# Shaping a nanobody against a MORN repeat protein

A tryptophan on one of the target's strands is the landmark of this site, which also takes in neighboring strands, loops and a stretch of helix. The target is a MORN repeat variant from Streptomyces, possibly a single domain of it.

Target sequence: MRIDYEDSYLDDDMRVHYEDELFTGEVVHRDNAGRVIAEISYVEGVPSGPQAEWYSDGTKKNEGQATFGLAVGDWRKWHPNGQLAEHSVFSPQGRRTHRRRWDKDGNLTEDKSFAS

Starting nanobody: EVQLVESGGRLVRTGGSLRLSCAASGFTISDYEMGWFRQAPGKEREVVAAINPLTGTTWHADSVKGRFTISRDNAKNTVYLQMNSLKPEDTAVYYCAAKALFVYLGEKLAYWGQGTQVTVSS

This is the structural model for those sequences.
Amino acid sequence: MRIDYEDSYLDDDMRVHYEDELFTGEVVHRDNAGRVIAEISYVEGVPSGPQAEWYSDGTKKNEGQATFGLAVGDWRKWHPNGQLAEHSVFSPQGRRTHRRRWDKDGNLTEDKSFAS
Amino acid sequence: EVQLVESGGRLVRTGGSLRLSCAASGFTISDYEMGWFRQAPGKEREVVAAINPLTGTTWHADSVKGRFTISRDNAKNTVYLQMNSLKPEDTAVYYCAAKALFVYLGEKLAYWGQGTQVTVSS
């Protein structure tokens, strides 16, 4: 099920509800022109599955995966010009283990490993 | 070391106004879904208002719609709740809460402040 953000609401634990039930599906965020700028997947009101963000022109800004509220695996961010800006890797426990960053011209500016 | 510190709660008369503040540290509020919640004695905590981090669009519970307004000042890393036309049933402890919109920004499902007491006398 795919719903707009303004049709959802939060409970007292910050979990997402739709029509008085914990929500499973995708929540869409739109700008003032109605363009989709983010899409976030939930299971029982908790972030789980794909997450993505776009610039207003439709180019990808941010993308990755969640499992039970935690970031896992590969996460990528892009500059407005489409150049990859950041690649992070997260452990199954939601901890960042590696991060690379690039400037808008594609030059590597950071390559860092994180403990445990 | 995410911290949310509410302030501004006090005793006010029916019909009065009050502005609550929530100062955030350890994160940038423009990346977080921010909300105000309240809990009256003997009742469950309920959501009062929230603000979308991407668009700034606000949501308010029906019980406070037209009377309360959530806002934020990203430069001060602070969220506000302007409370007008206060009623005795608005008496509660008010909590600020934060949830990262994208999970890579947060380590917990939600972060909560300690609360600030608002009491509305008749």
């Amino acid at each position: 099920m795919r719903i707009d953000y303004e049709d959802s609401y939060l409970d007292d634990d910050m979990r997402v509800h739709y029509e008085d039930e914990l929500f499973t599906g995708e929540v869409v965020h739109r700008d003032n022109a109605g363009r989709v700028i983010a899409e976030i997947s939930y299971v029982e009101g908790v972030p789980s599955g794909p997450q993505a963000e776009w610039y207003s022109d439709g180019t990808k800004k941010n993308e990755g995966q969640a499992t039970f509220g935690l970031a896992v695996g590969d996460w990528r961010k892009w500059h407005p010009n489409g150049q990859l800006a950041e690649h992070s890797v997260f452990s199954p426990q939601g901890r960042r283990t590696h991060r690379r960053r690039w400037d808008k011209d594609g030059n590597l500016t950071e390559d860092k490993s994180f403990a445990s | 070391e995410v911290q949310l510190v509410e302030s501004g709660g006090r005793l006010v008369r029916t019909g009065g106004s009050l502005r609550l503040s929530c100062a955030a540290s350890g994160f940038t509020i423009s990346d977080y879904e921010m909300g105000w919640f309240r809990q009256a004695p003997g009742k469950e905590r309920e959501v009062v208002a929230a603000i979308n981090p991407l668009t700034g669009t606000t949501w308010h519970a029906d019980s406070v719609k037209g009377r309360f307004t959530i806002s934020r000042d990203n430069a001060k890393n602070t969220v506000y709740l302007q409370m007008n036309s206060l009623k005795p049933e608005d008496t509660a402890v008010y909590y600020c809460a934060a949830k990262a919109l994208f999970v890579y920004l947060g380590e917990k499902l939600a972060y909560w402040g300690q609360g600030t007491q608002v009491t509305v006398s008749s």

All structures and changes in binding here are computed, not measured. Numbering runs sequentially along each chain, without an antibody scheme. Substitutions are always in the binder, and each variant is compared with its parent, the best design up to that point.

At the start, binder residues 101 to 104 of CDR3 lie across target I40, Q51 and W75. CDR1 and CDR2 meet target Y5, while the framework and the base of CDR3 cover target D12 and M14.

## CDR3 and the strands around target W75

Is the T28S, Y32F, Y104S variant predicted to be a poorer binder than the starting design?

Result: No, it is predicted to be a better one, and all three substitutions carry forward. In CDR3, Y104 hydrogen-bonds to target N62 and rests against W75, K77 and F90. Serine keeps target W75 and F90 and gains a backbone hydrogen bond to R96, while binder R45 and W112 stop packing against target D12. CDR1 positions 28 and 32 make no lasting contact before or after, so Y104S is a plausible cause, though it is not isolated.

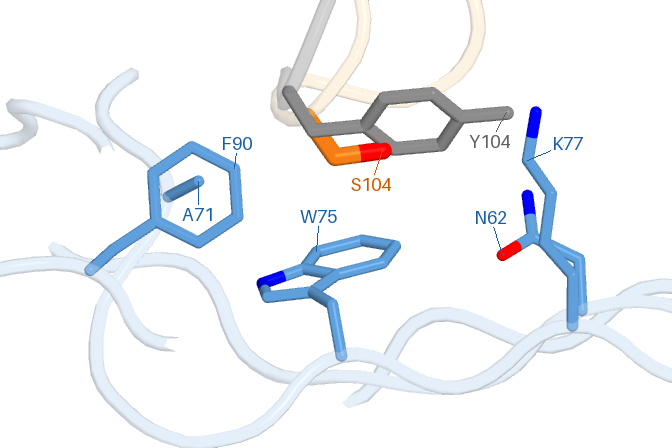
Y104S, with the old side chain gray, the new one orange, and target N62, W75, K77 and F90 blue. Throughout, dashed lines are the polar contacts of just the one model drawn; some don't hold up in repeat predictions, and the text doesn't count them.

How does the A98W, V103L, A110V variant stack up against the parent?

Result: Far behind in predicted binding. In the parent's CDR3, V103 fills a pocket lined by target P47, Q51, A66, G69, L70, A71 and W75. A110 lies against target M14, which A98 only grazes. Every replacement is larger, so crowding is possible, but the variant cannot be placed reliably.

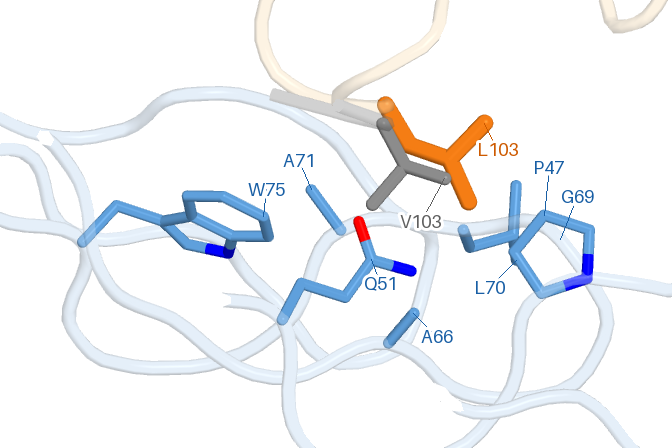
V103L among target P47, Q51, A66, L70 and W75.

Does F102I increase predicted binding, decrease it or leave it unchanged?

Result: It decreases it sharply. This CDR3 phenylalanine spreads over target A38, I40, Q51, E53 and W75, whereas isoleucine reaches only E53 and W75. A flat ring probably covers this strand surface in a way that a shorter, branched side chain cannot.

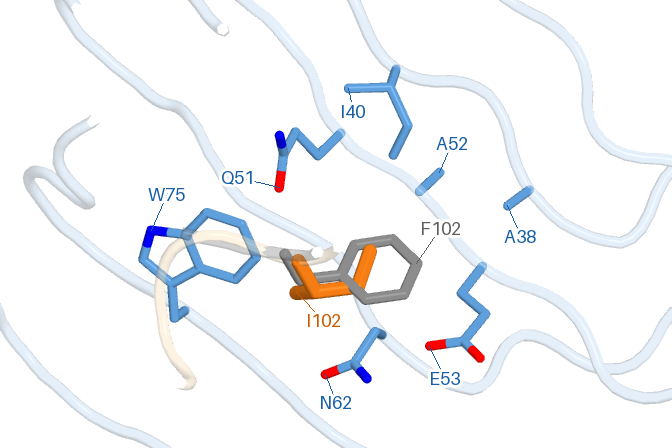
F102I beside target A38, I40, Q51, E53 and W75.

## Around target H29 and I40

Is the N52W, L101S, A110Y variant expected to bind more poorly than the parent?

Result: Yes, far more poorly. In the parent, CDR2 residue N52 touches target Y5 and hydrogen-bonds to H29, L101 covers target H29 and I40, and A110 meets target M14. The variant has no dependable pose. Losing the amide, removing a nonpolar surface or adding bulk could each contribute.

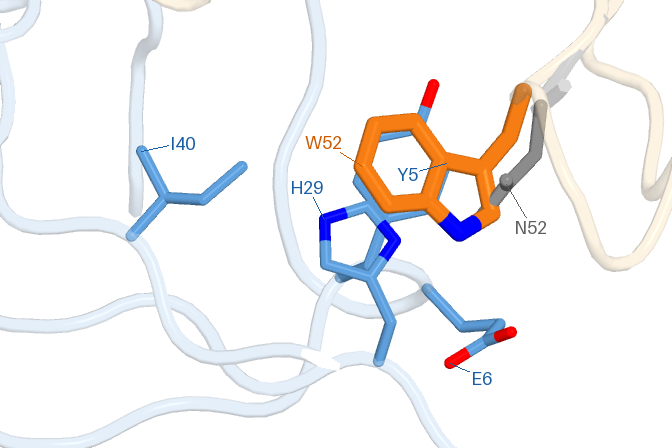
N52W near target Y5, E6, H29 and I40, with the variant laid onto the parent's pose.

Where does the L101I, F102N, V103Y variant stand relative to the parent?

Result: Far behind in modelled binding. The binder adopts a different pose, giving up the parent's CDR3 contacts with target H29, I40 and Q51. I101 merely brushes target G69, Y103 brushes target L70, and N102 finds no consistent partner. This suggests that the original nonpolar stretch helps set the binder's orientation.

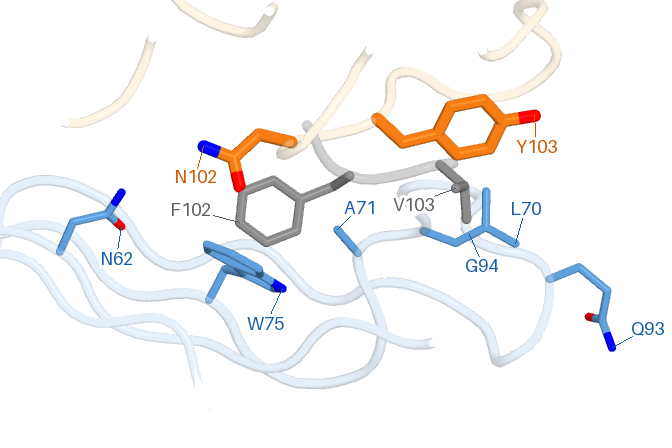
V103Y and F102N near target N62, L70, A71 and W75, with the parent laid onto the new pose.

## The patch at target Y5, L10 and M14

Is binding increased, decreased or unchanged by E33Y, L54W and A97I together?

Result: Greatly decreased, by prediction. The parent's E33, in CDR1, hydrogen-bonds to target Y5 and touches L10. L54 lies against target H29 and I37, and A97 against target M14. All three positions gain bulk and the carboxylate is lost, but without a trustworthy structure the cause stays open.

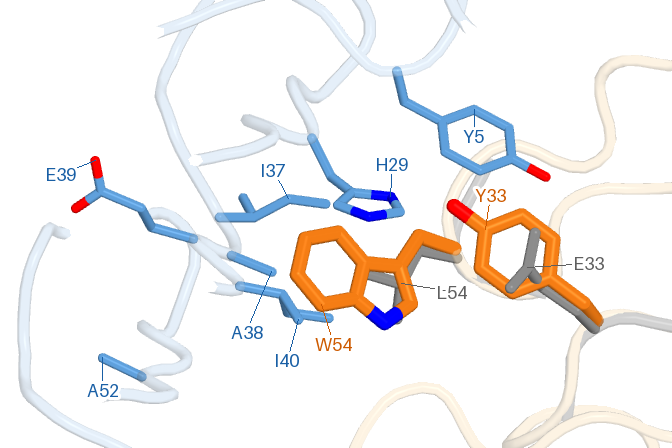
L54W and E33Y near target Y5, H29 and I37, with the variant superposed on the parent's pose.

Is the A97F variant a poorer binder than the parent?

Result: No, it is computed to bind better, and A97F joins the parent. At the base of CDR3, alanine reaches only target M14, while phenylalanine spans L10 and M14. Binder K99 also gains contact with target L10, although framework F37 loses target D12. The ring probably fills spare room beside these nonpolar target side chains.

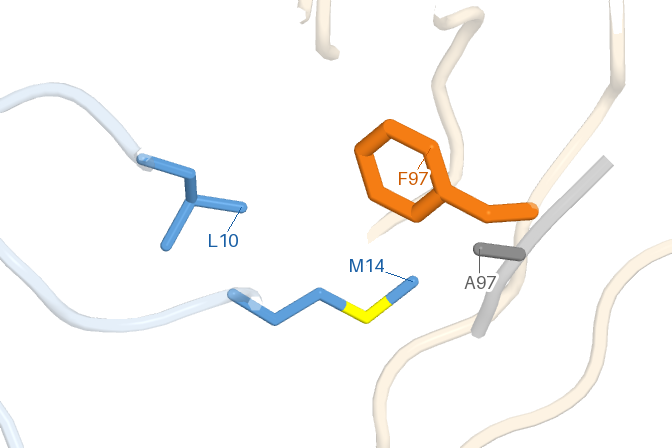
A97F with target L10 and M14.

## The edge at target F90 and R96

How does the S104R variant compare with the parent?

Result: It falls far behind in predicted binding. Serine sits against target W75 and F90, with its backbone bonded to target R96. A long, positive side chain may be crowded here or repelled by that arginine, though the variant yields no reliable pose to check this against.

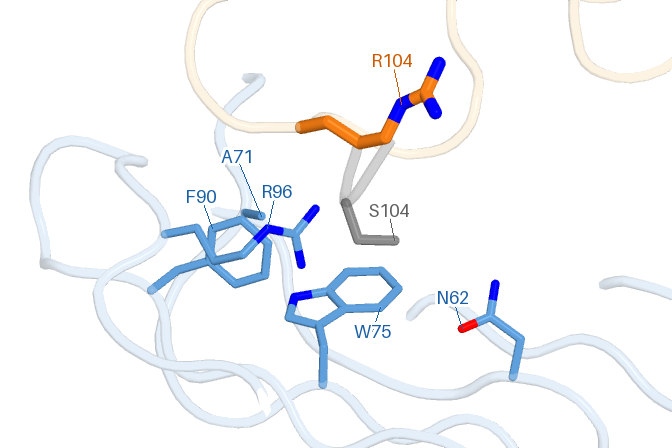
S104R near target W75, F90 and R96, with the variant laid onto the parent's pose.

Do E33Y, T57R and S104A raise binding, lower it or leave it level?

Result: They lower predicted binding steeply. E33Y removes the carboxylate that bonds to target Y5, T57R enlarges a CDR2 residue that just skims target E6, and S104A removes a hydroxyl beside target W75 and F90. The variant's placement is uncertain, and it does not show whether alanine alone would be tolerated.

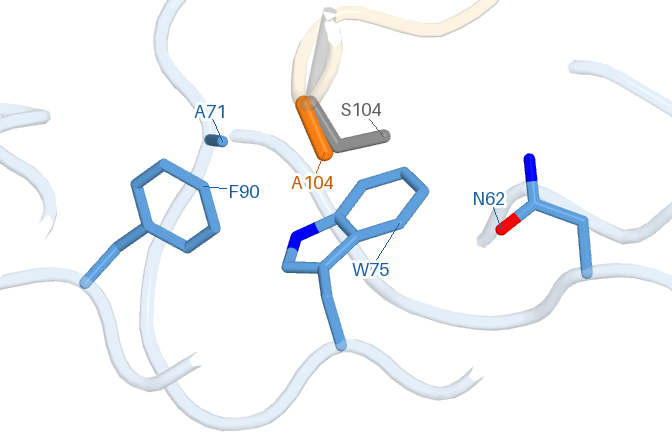
S104A beside target N62, A71, W75 and F90.

## CDR3 between target M14 and E53

Is the L54V, F102Y, L109N variant a weaker binder than the parent?

Result: Yes, it is predicted to be much weaker. In this parent, L54 touches target H29 and I37, F102 covers target I40, Q51, A52 and E53, and L109 has no stable contact. Shortening position 54 or adding a hydroxyl at 102 could disturb the packing, but no convincing complex emerges.

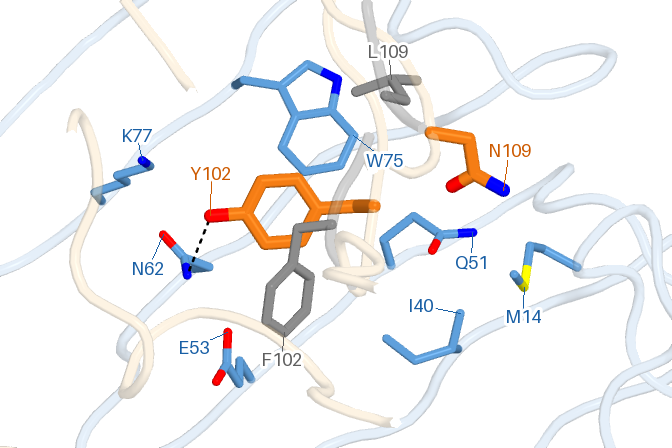
F102Y and L109N with target M14, I40, Q51, E53 and W75.

How does the K99N, L101G, Y111G variant fare against the parent?

Result: It trails far behind in computed binding. The parent's K99 lies along target L10 and hydrogen-bonds to the backbone of M14, and L101 covers target H29 and I40. Y111 makes no persistent contact. The new contacts cannot be assigned, but shorter side chains offer less surface, and the glycines may loosen CDR3.

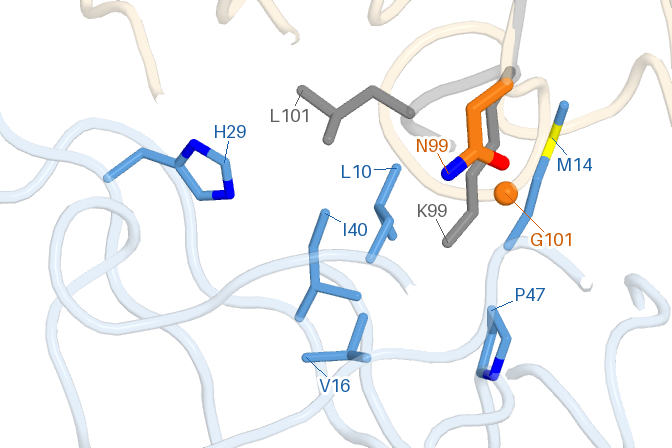
L101G and K99N near target L10, M14, H29 and I40, with the variant overlaid on the parent's pose.

## CDR2 and the target helix

Is binding increased, decreased or unchanged with W59L, K108R and Y111M?

Result: Predicted binding is increased, and all three pass into the parent. In CDR2, W59 rests on target Y9, whereas leucine meets Y5 and E6 of the target helix. Binder T57 also gains target Y5, and framework V47 gains target L10. Positions 108 and 111 hold no regular contact in either design. Closer seating against the helix may explain the gain, but no single substitution can be credited.

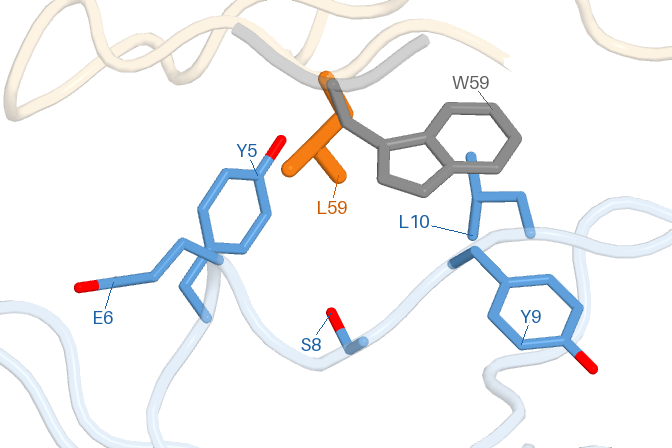
W59L with target Y5, E6, Y9 and L10.

## The pocket and strands at target Q51 and W75

Does the L54I, F97P, V103L variant bind less well than the parent?

Result: Yes, far less well, as modelled. The parent has L54 on target H29, F97 on target L10 and M14, and V103 in the pocket, its backbone bonded to target Q51. Proline removes the ring and constrains the backbone, and leucine may overfill the pocket. With no credible pose, both explanations remain tentative.

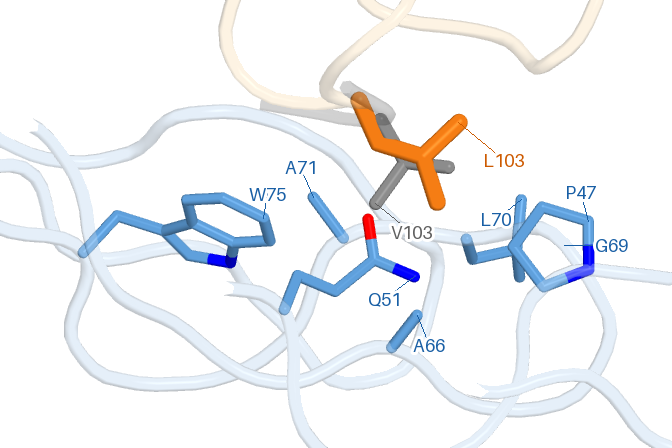
V103L with target P47, Q51, A66, A71 and W75.

How does the N52D, F97A, F102M variant stack up against the parent?

Result: Far behind, by prediction. The pose shifts: D52 leaves target Y5 and H29 and scarcely reaches K61, A97 loses target L10 and M14, and framework R45 loses its hold on target D12 and its salt bridge to D13. M102 keeps the phenylalanine's partners and adds target A52, N62 and W75, which apparently cannot make up for the losses.

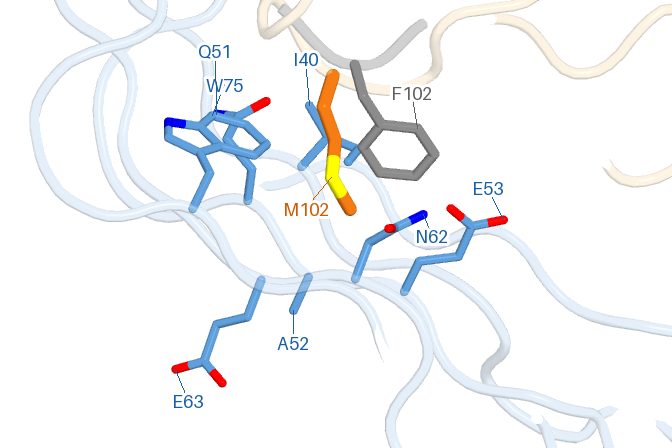
F102M among target I40, Q51, E53, N62 and W75.

Does F102Y alone increase binding, decrease it or leave it unchanged?

Result: It greatly decreases predicted binding. Tyrosine keeps target I40, Q51 and E53, adds W75 and hydrogen-bonds to E53, while binder L109 gains target G69. These contacts do not explain the loss. One possibility is that taking the hydroxyl out of water costs more than its new bond returns.

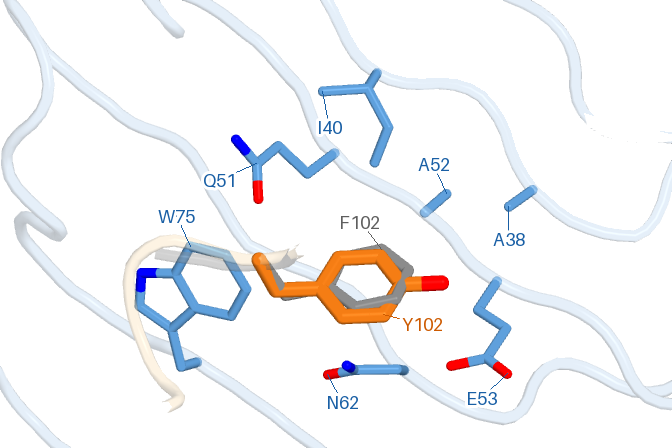
F102Y beside target I40, Q51, E53 and W75.

Is the S104W variant a poorer binder than the parent?

Result: Yes, it is predicted to be poorer. Tryptophan keeps target W75 and picks up K77, but loses F90 and the backbone hydrogen bond to R96. Binder L109 gains target G69. The starting tyrosine also lacks the bond to target R96, so large rings may hold the backbone away from it.

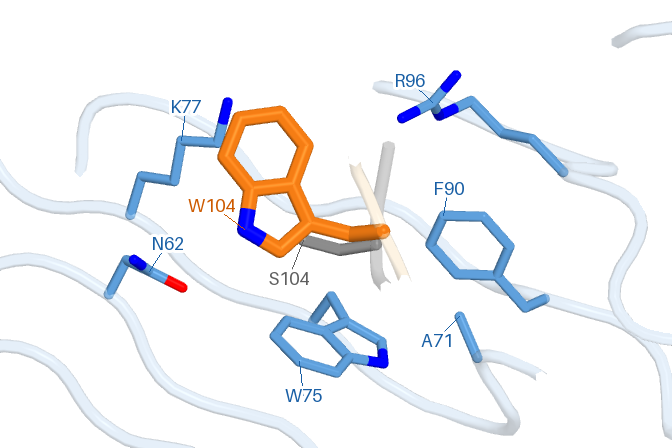
S104W with target W75, K77, F90 and R96.

Where does the L54A, V103Y, L109V variant stand against the parent?

Result: Far behind in expected binding. L54A trims the side chain touching target H29, L109V shortens one that only grazes target G69, and V103Y puts a large ring where valine occupies the pocket. A poor fit there is plausible, but the substitutions come together and the variant's position is unresolved.

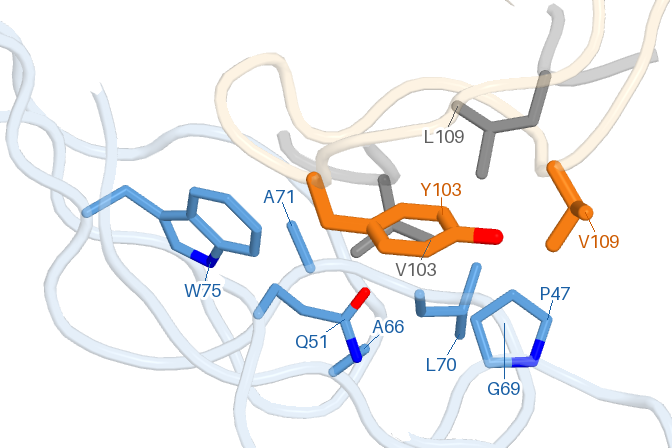
V103Y and L109V with target P47, Q51, G69, L70 and W75.

## The whole interface

The best design carries T28S, Y32F, W59L, A97F, Y104S, K108R and Y111M. It is predicted to bind far better than the start, and its interface is modelled with confidence.

Final sequence: EVQLVESGGRLVRTGGSLRLSCAASGFSISDFEMGWFRQAPGKEREVVAAINPLTGTTLHADSVKGRFTISRDNAKNTVYLQMNSLKPEDTAVYYCFAKALFVSLGERLAMWGQGTQVTVSS

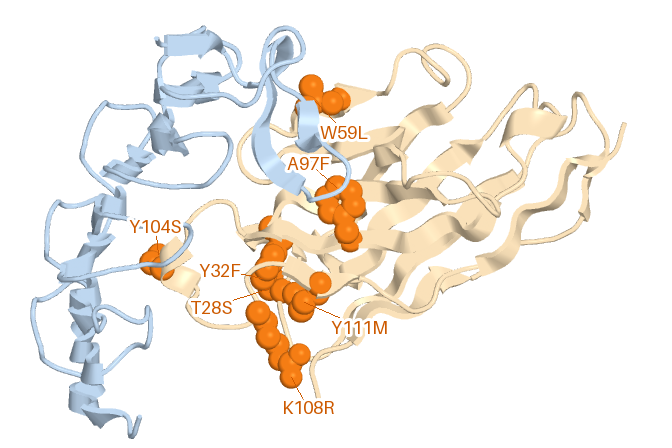
The final complex, with the target pale blue, the binder pale orange and the side chains that differ from the start as orange spheres.

The predictions favor a nonpolar CDR3 core: L101 on target H29 and I40, F102 across target I40, Q51 and E53, and V103 in the pocket beside target W75. The case for phenylalanine at 102 is the clearest, because isoleucine and tyrosine each cause a large predicted loss alone. Every variant altering 101 or 103 also fares far worse, though always with other substitutions present.

On either side of this core, the predictions favor an aromatic ring at 97 to cover target L10 and M14, and a small serine at 104, whose backbone bonds to target R96. Support comes from polar E33 and N52, which hydrogen-bond to target Y5 and H29 respectively, and from positive R45 beside target D12 and D13. Leucines at 54 and 59 lie against target H29 and the helix. None of these supporting positions is tested alone.

The predictions argue against arginine or tryptophan at 104 and against removing or hydroxylating the ring at 102. Less directly, they argue against enlarging V103 or stripping away the nonpolar side chain of L101.